# Reading an antibody interface with a general stress protein

The starting design is an antibody Fv whose light chain sits against a largely hydrophobic, helical patch of its target, a general stress protein. Its heavy chain meets a neighbouring surface rich in acidic residues.

Target: MGIFDSVFGKKDKTVKEKKELPWIQLESMDQLEAIAENSKSKTQVIYKHSSTCGISRMVLNMFTEGYDTDLDIDLYFLTIQHHRDVSNAIEDKFGVRHESPQLLVLKNGEVVFHTSHGAIADTDFTQYL

Starting design: VH: QVQLVQSGAEVKKPGASVKVSCKAFGYTFTRHNMHWVRQAPGQGLEWVGWIKLRSGYTNYAQKFQGRVTMTRDTSISTAYMELSRLRSDDTAVYYCARGEPNKSYMGIWGQGTMVTVSS VL: DIQMTQSPSSVSASVGDRVTIACRASESFVEEVNWYQQRPGKAPQLLIYADSNLQSGVPSRFSGSGSGTDFTLTINSLQPEDFATYYCQQRFMGIYTFGGGTKLEIK

This is the structural model for those sequences.
Amino acid sequence: MGIFDSVFGKKDKTVKEKKELPWIQLESMDQLEAIAENSKSKTQVIYKHSSTCGISRMVLNMFTEGYDTDLDIDLYFLTIQHHRDVSNAIEDKFGVRHESPQLLVLKNGEVVFHTSHGAIADTDFTQYL
Amino acid sequence: QVQLVQSGAEVKKPGASVKVSCKAFGYTFTRHNMHWVRQAPGQGLEWVGWIKLRSGYTNYAQKFQGRVTMTRDTSISTAYMELSRLRSDDTAVYYCARGEPNKSYMGIWGQGTMVTVSS
Amino acid sequence: DIQMTQSPSSVSASVGDRVTIACRASESFVEEVNWYQQRPGKAPQLLIYADSNLQSGVPSRFSGSGSGTDFTLTINSLQPEDFATYYCQQRFMGIYTFGGGTKLEIK
Repeated sequence: MGIFDSVFGKKDKTVKEKKELPWIQLESMDQLEAIAENSKSKTQVIYKHSSTCGISRMVLNMFTEGYDTDLDIDLYFLTIQHHRDVSNAIEDKFGVRHESPQLLVLKNGEVVFHTSHGAIADTDFTQYL
Repeated sequence: QVQLVQSGAEVKKPGASVKVSCKAFGYTFTRHNMHWVRQAPGQGLEWVGWIKLRSGYTNYAQKFQGRVTMTRDTSISTAYMELSRLRSDDTAVYYCARGEPNKSYMGIWGQGTMVTVSS
Repeated sequence: DIQMTQSPSSVSASVGDRVTIACRASESFVEEVNWYQQRPGKAPQLLIYADSNLQSGVPSRFSGSGSGTDFTLTINSLQPEDFATYYCQQRFMGIYTFGGGTKLEIK
């Protein structure tokens, strides 16, 4: 596809360290309740990833490269295909229509920002701290 | 008053480099992104890239990858664009433009900097 | 990159006319389009954001609409100050693309 070749064409990269984000795996309903509670004192972020979609992997790579690891947030990773019950519960609990991939920012027990698909790559968390 | 003020016009020979500055006034510099957009004489707008001013993270149009470097100095609220290995077809007005967090548009533009590359 | 094709490339019109400028995306992944006005010798200025929202200070004679691959800017009852070049712009996965521009000239 011309779009994907153009958007994700080779970048001029020197040797660089692998960037690893401080992911917390989101695997249970109990964690989802803790996220809602903890959002009252510290910004919580949920990244919903699709393991079966190539665009999801491209978006995750771009998000990772642009993420500021100095941010004081808890960053959760949910693989939708592995934990559909938790994914469905996010929609039910917070009233935000499911998208794949999807990023949600929580403060004070509520989703204060959400975005999906390619827009995830451009997310700026500064205003939610 | 929110304003972007760019450095003055430059004349360069092919093979040289140019560094254009863009100083921001009237807002919190690090809360925004800065875009660079160029316009060759009589031509349309061409996006060069952007920089997240807080982190220094950059994303460049493929055409400029390997020749452009965008930086900033947060202590003086100034963004920079450097273009190397200049060619005559790099002759253009170069604009800085402020991006808004989580928005796709460029709301505030600098006055532009003419860069002329002549052999 | 997503290509943005503007049409027409130029248009001649009279004060008081209605003009419609089109912008077509090469792919349906485009979520929204922004519009800019550039008067001769000046920097571009944001006119419309997210398809249809007027930037502060923009007269109500300007409107934008569209979805999918087809987006339009309409100017109702042209004024002398509206003779300028207009650009559409989109973003997809951190890459920004402008249309080729439409020059609006006085007839």

Antibody residues carry H: or L: for the heavy or light chain and are numbered sequentially along each; target residues have no prefix. Initially, L:M93 rests among F8, V59, M62 and G118, L:R91 forms a salt bridge with D122, and H:N102 hydrogen-bonds to the D124 backbone.

Every structure and binding outcome here is computed by a model, not measured. Each mutant is built on and compared with the reference, the best design so far.

## The light-chain loops and CDR-H2

What follows from F to Y at position L:29 with G to K at position L:94?

Prediction: Predicted binding is improved, and this mutant becomes the reference. The L:29 ring moves from I3 and F4 to I55. Glycine offered a backbone hydrogen bond to D122; lysine instead touches M62 and A121, bonds to the M62 backbone and pairs with E65. L:Y96 also gains a bond to D122. Either mutation could be responsible.

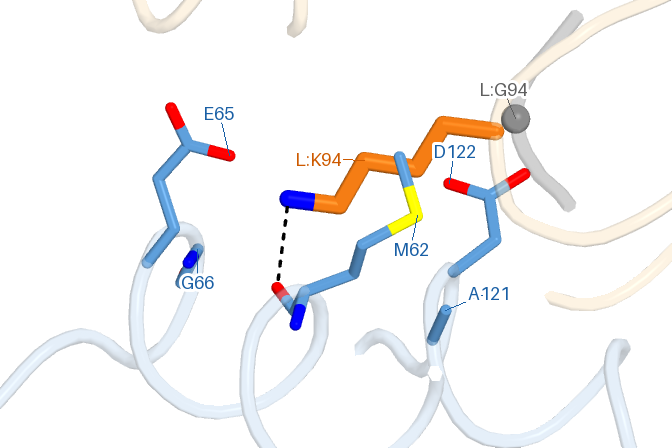
G to K at position L:94 beside M62, E65 and A121, with the old side chain gray, the new orange and target residues blue. Here and below, any dashes link polar atoms that lie close in one sampled model; the discussion ignores those that don't recur across predictions.

How about Y to F at position H:57 with F to I at position L:92?

Prediction: The mutant is predicted to bind far more weakly and cannot be placed reliably. H:Y57, which lay against E65 and G66, loses its hydroxyl, while L:92 loses the ring that touched I55.

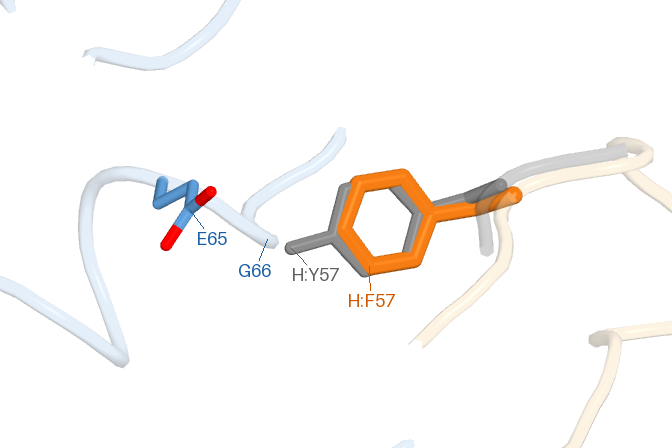
Y to F at position H:57 beside E65 and G66.

What happens with K to R at position H:52 and M to L at position L:93?

Prediction: This pair is predicted to bind more tightly, and both mutations are kept. Lysine only grazed G66 and T123. Arginine, with more hydrogen-bond donors, bonds to both backbones, pairs with D122 and touches D124. Leucine retains M58, M62 and G118 but gives up V59 and A121. The polar network may explain the gain, though it is not tested alone.

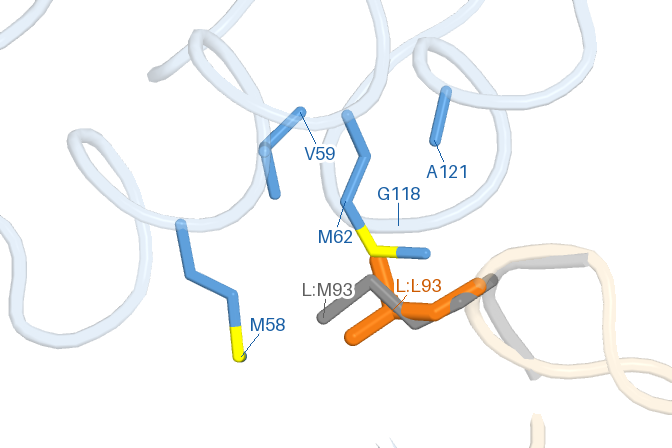
M to L at position L:93 near M58, M62 and G118, with the old binder overlaid on the new pose.

## The heavy-chain loops and their neighbours

What comes of N to Q at position H:102 with F to Y at position L:92?

Prediction: Predicted binding is sharply reduced, with no dependable pose. H:N102 fitted against F113 and bonded to the D124 backbone, while L:F92 touched I3 and G118. A longer amide or an added hydroxyl may disturb these fits.

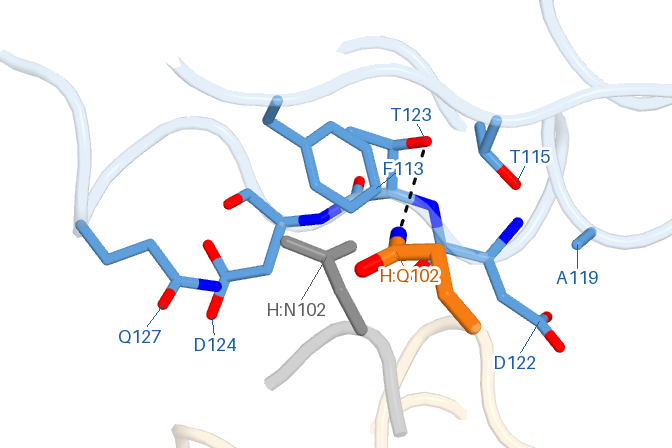
N to Q at position H:102 near F113 and D124.

How does R to Q at position H:52 fare with R to Y at position H:54?

Prediction: Much weaker binding is expected, and the placement is uncertain. Neutral glutamine cannot reproduce the salt bridge from H:R52 to D122, and tyrosine replaces an arginine resting on T126. Removing two positive charges may suit this acidic surface poorly.

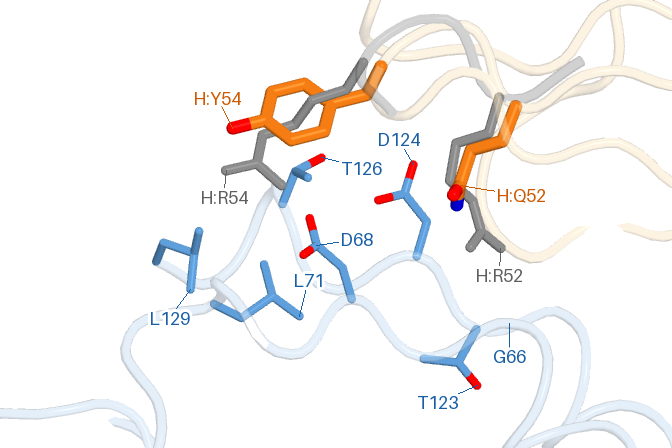
R to Q at position H:52 and R to Y at position H:54 near G66, D124 and T126.

And R to N at position H:52 with N to Y at position H:102?

Prediction: Modelled binding is greatly reduced, and no trustworthy complex emerges. Asparagine may be too short to span G66 and T123 as arginine did, while tyrosine puts a bulky ring where a small amide met D124.

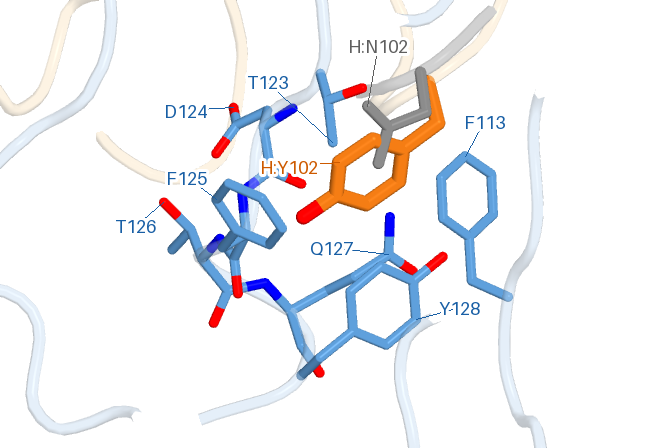
N to Y at position H:102 near F113 and D124, with the mutant overlaid on the reference pose.

## CDR-L1 and the heavy-chain contacts

What is the effect of Y to R at position H:57 with Y to S at position L:29?

Prediction: The mutant is predicted to bind more weakly. Arginine merely brushes E65 and G66, where tyrosine packed, and serine loses the hold on I3 and I55. Lost aromatic packing is a plausible cause.

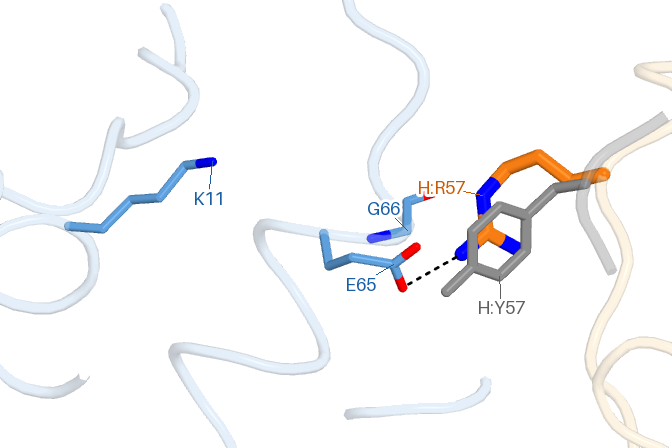
Y to R at position H:57 near K11, E65 and G66.

What about Y to D at position L:29 with E to P at position L:32?

Prediction: Expected binding is strongly reduced, leaving the pose unresolved. Aspartate brings charge to a position that met hydrophobic I3 and I55. L:E32 had no stable target contact, but proline could distort its loop.

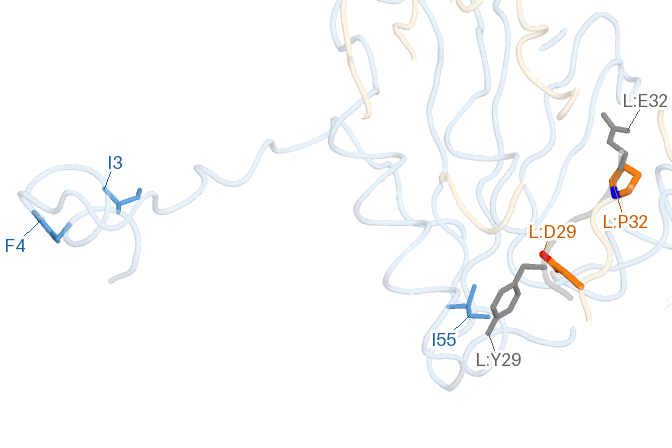
Y to D at position L:29 and E to P at position L:32, with I3, F4 and I55.

Where do R to S at position H:54 and N to D at position H:102 lead?

Prediction: This mutant is predicted to bind much more weakly and lacks a reliable placement. Serine may fall short of T126, which arginine touched. Aspartate keeps asparagine's size but loses its side-chain hydrogen-bond donor and adds negative charge near D124.

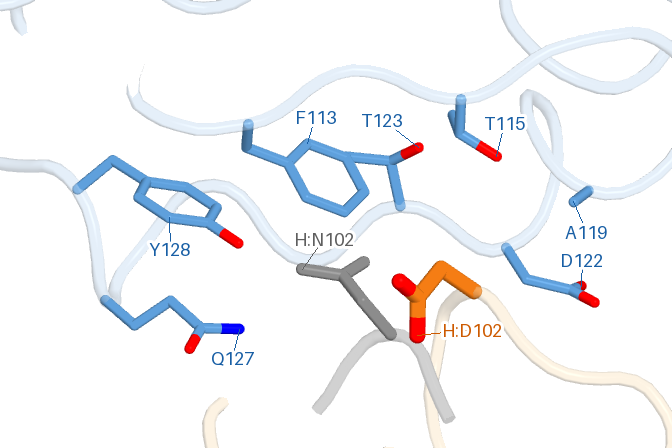
N to D at position H:102 near F113, D122 and T123.

How do Y to I at position L:29 and E to F at position L:31 compare with the reference?

Prediction: Predicted binding is greatly reduced, without a convincing pose. Isoleucine may not cover I3 and I55 as the ring did, and phenylalanine could crowd S116 through A119, which glutamate only skimmed.

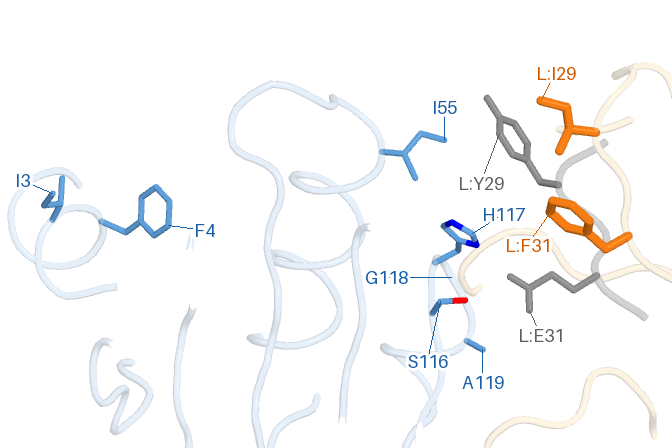
Y to I at position L:29 and E to F at position L:31 near I3, I55 and H117.

## Around D122 and G118

What results from R to G at position H:52 with R to Y at position L:91?

Prediction: Far weaker binding is predicted, and the antibody's position is unclear. Both arginines formed salt bridges with D122, which neither replacement can supply.

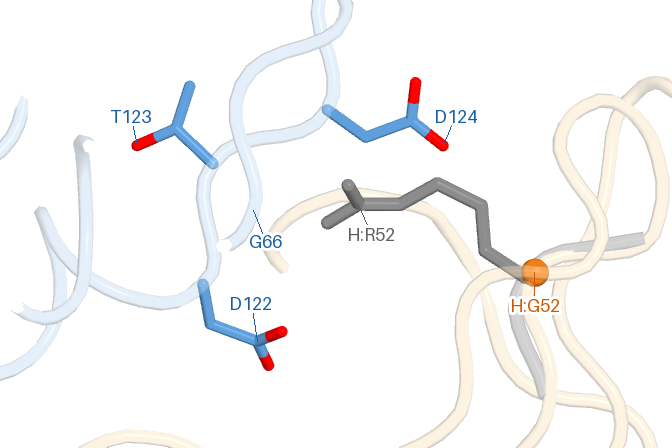
R to G at position H:52 near G66, D122 and T123, with the mutant overlaid on the reference pose.

What if R to H at position H:52 accompanies F to M at position L:92?

Prediction: Computed binding is heavily reduced, again with no secure pose. Histidine is shorter than arginine and mostly neutral, so it probably cannot sustain the network around D122. Methionine removes the ring that met I3 and G118.

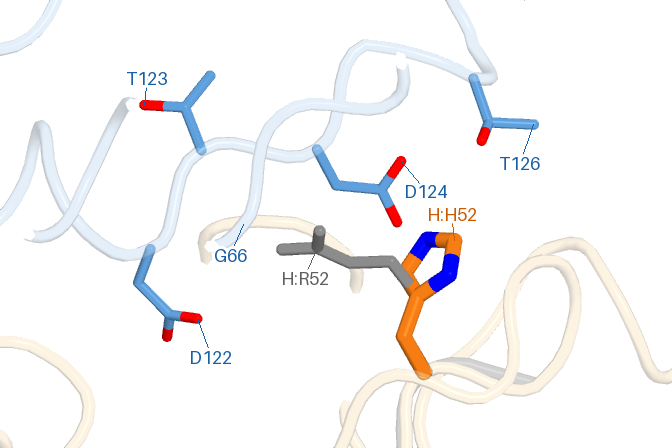
R to H at position H:52 near G66, D122 and D124, with the mutant overlaid on the reference pose.

## The M62 helix and the heavy-chain rim

What follows from R to L at position H:31 with K to G at position L:94?

Prediction: Predicted binding is improved, making this the reference. Leucine settles against T126 and Q127, which arginine hardly reached. Restoring glycine gives up lysine's contacts with M62 and A121, and D122 loses its salt bridge to H:R52 and its bond to L:Y96. The new packing may outweigh these losses, but the two mutations are not separated.

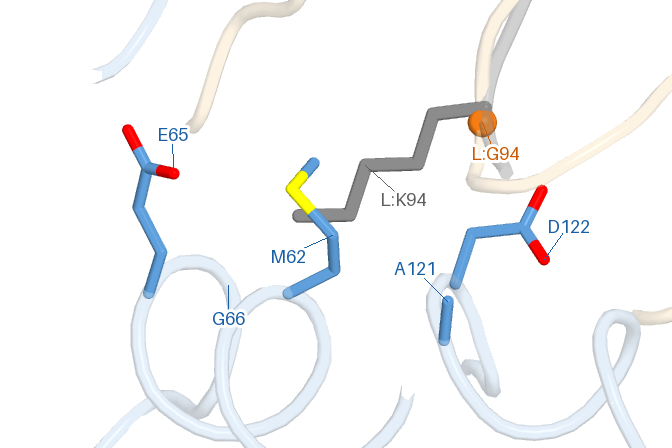
K to G at position L:94 near M62, A121 and D122.

How about S to H at position H:55 with L to I at position L:93?

Prediction: The mutant is predicted to bind far more weakly, in a shifted pose. Histidine keeps serine's contact with D68 and bonds to the G66 backbone. Isoleucine retains M58 and V59, trading V7 for G118 and A121. Elsewhere, H:W50 leaves D122 and L:F92 leaves I3. These mixed changes do not readily explain so large a drop.

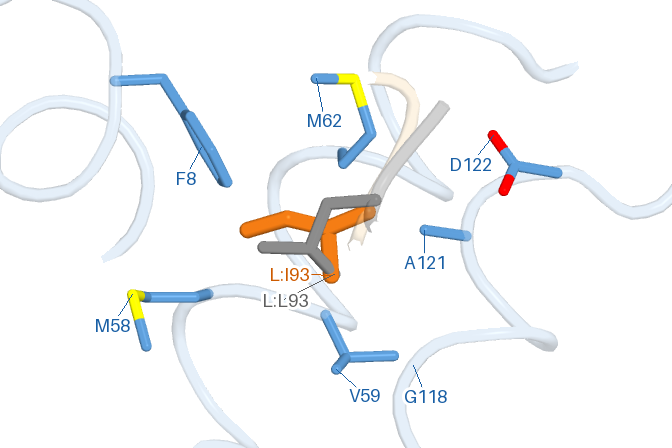
L to I at position L:93 near M58, V59, G118 and A121.

What happens with S to N at position H:55 and G to R at position L:94?

Prediction: Predicted binding is essentially unchanged, so the reference stays. Asparagine hydrogen-bonds to D68, where serine packed. Arginine pairs with E65 and engages M62 and D122, whereas glycine only grazed D122. However, H:W50 loses D122 and H:R52 loses its bond to G66, perhaps cancelling the gains.

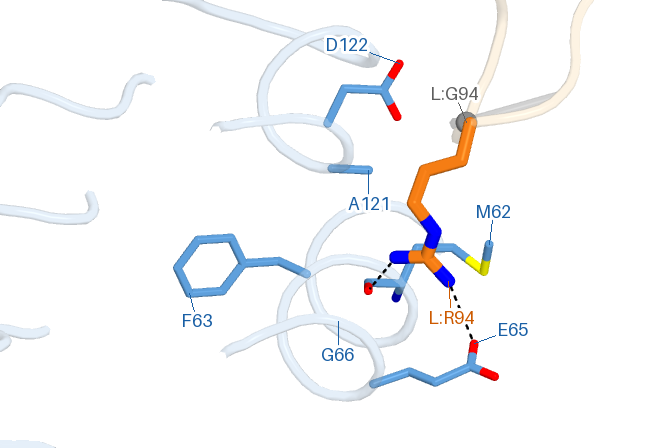
G to R at position L:94 near M62, E65 and D122.

## The whole interface

The best design overall is: VH: QVQLVQSGAEVKKPGASVKVSCKAFGYTFTLHNMHWVRQAPGQGLEWVGWIRLRSGYTNYAQKFQGRVTMTRDTSISTAYMELSRLRSDDTAVYYCARGEPNKSYMGIWGQGTMVTVSS VL: DIQMTQSPSSVSASVGDRVTIACRASESYVEEVNWYQQRPGKAPQLLIYADSNLQSGVPSRFSGSGSGTDFTLTINSLQPEDFATYYCQQRFLGIYTFGGGTKLEIK

It differs from the start at H:L31, H:R52, L:Y29 and L:L93, and is predicted to bind much more tightly, with a confidently modelled interface.

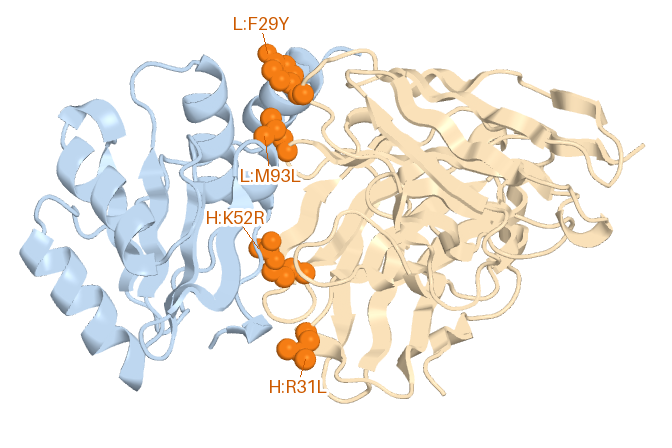
The final complex, with the target pale blue, the binder pale orange and side chains that differ from the start as orange spheres.

On the acidic surface, the predictions favor long, positive side chains and well-placed hydrogen-bond donors. In the best design, H:R52 bonds to the G66, D122 and T123 backbones and pairs with D124, L:R91 pairs with D122, and the small amide of H:N102 bonds to the D124 backbone.

Around them, the predictions favor rings at L:29 and L:92 against I55, tyrosine at H:57 over E65 and G66, leucine at L:93 against V7, M58 and V59, and leucine at H:31 beside T126 and Q127. L:94 accommodates glycine, lysine or arginine.

They argue against shortening H:R52, replacing H:N102 or L:F92, or removing the L:29 ring, although each warning rests on paired mutations. Even conservative swaps deserve caution, and an added contact need not improve predicted binding when others are lost.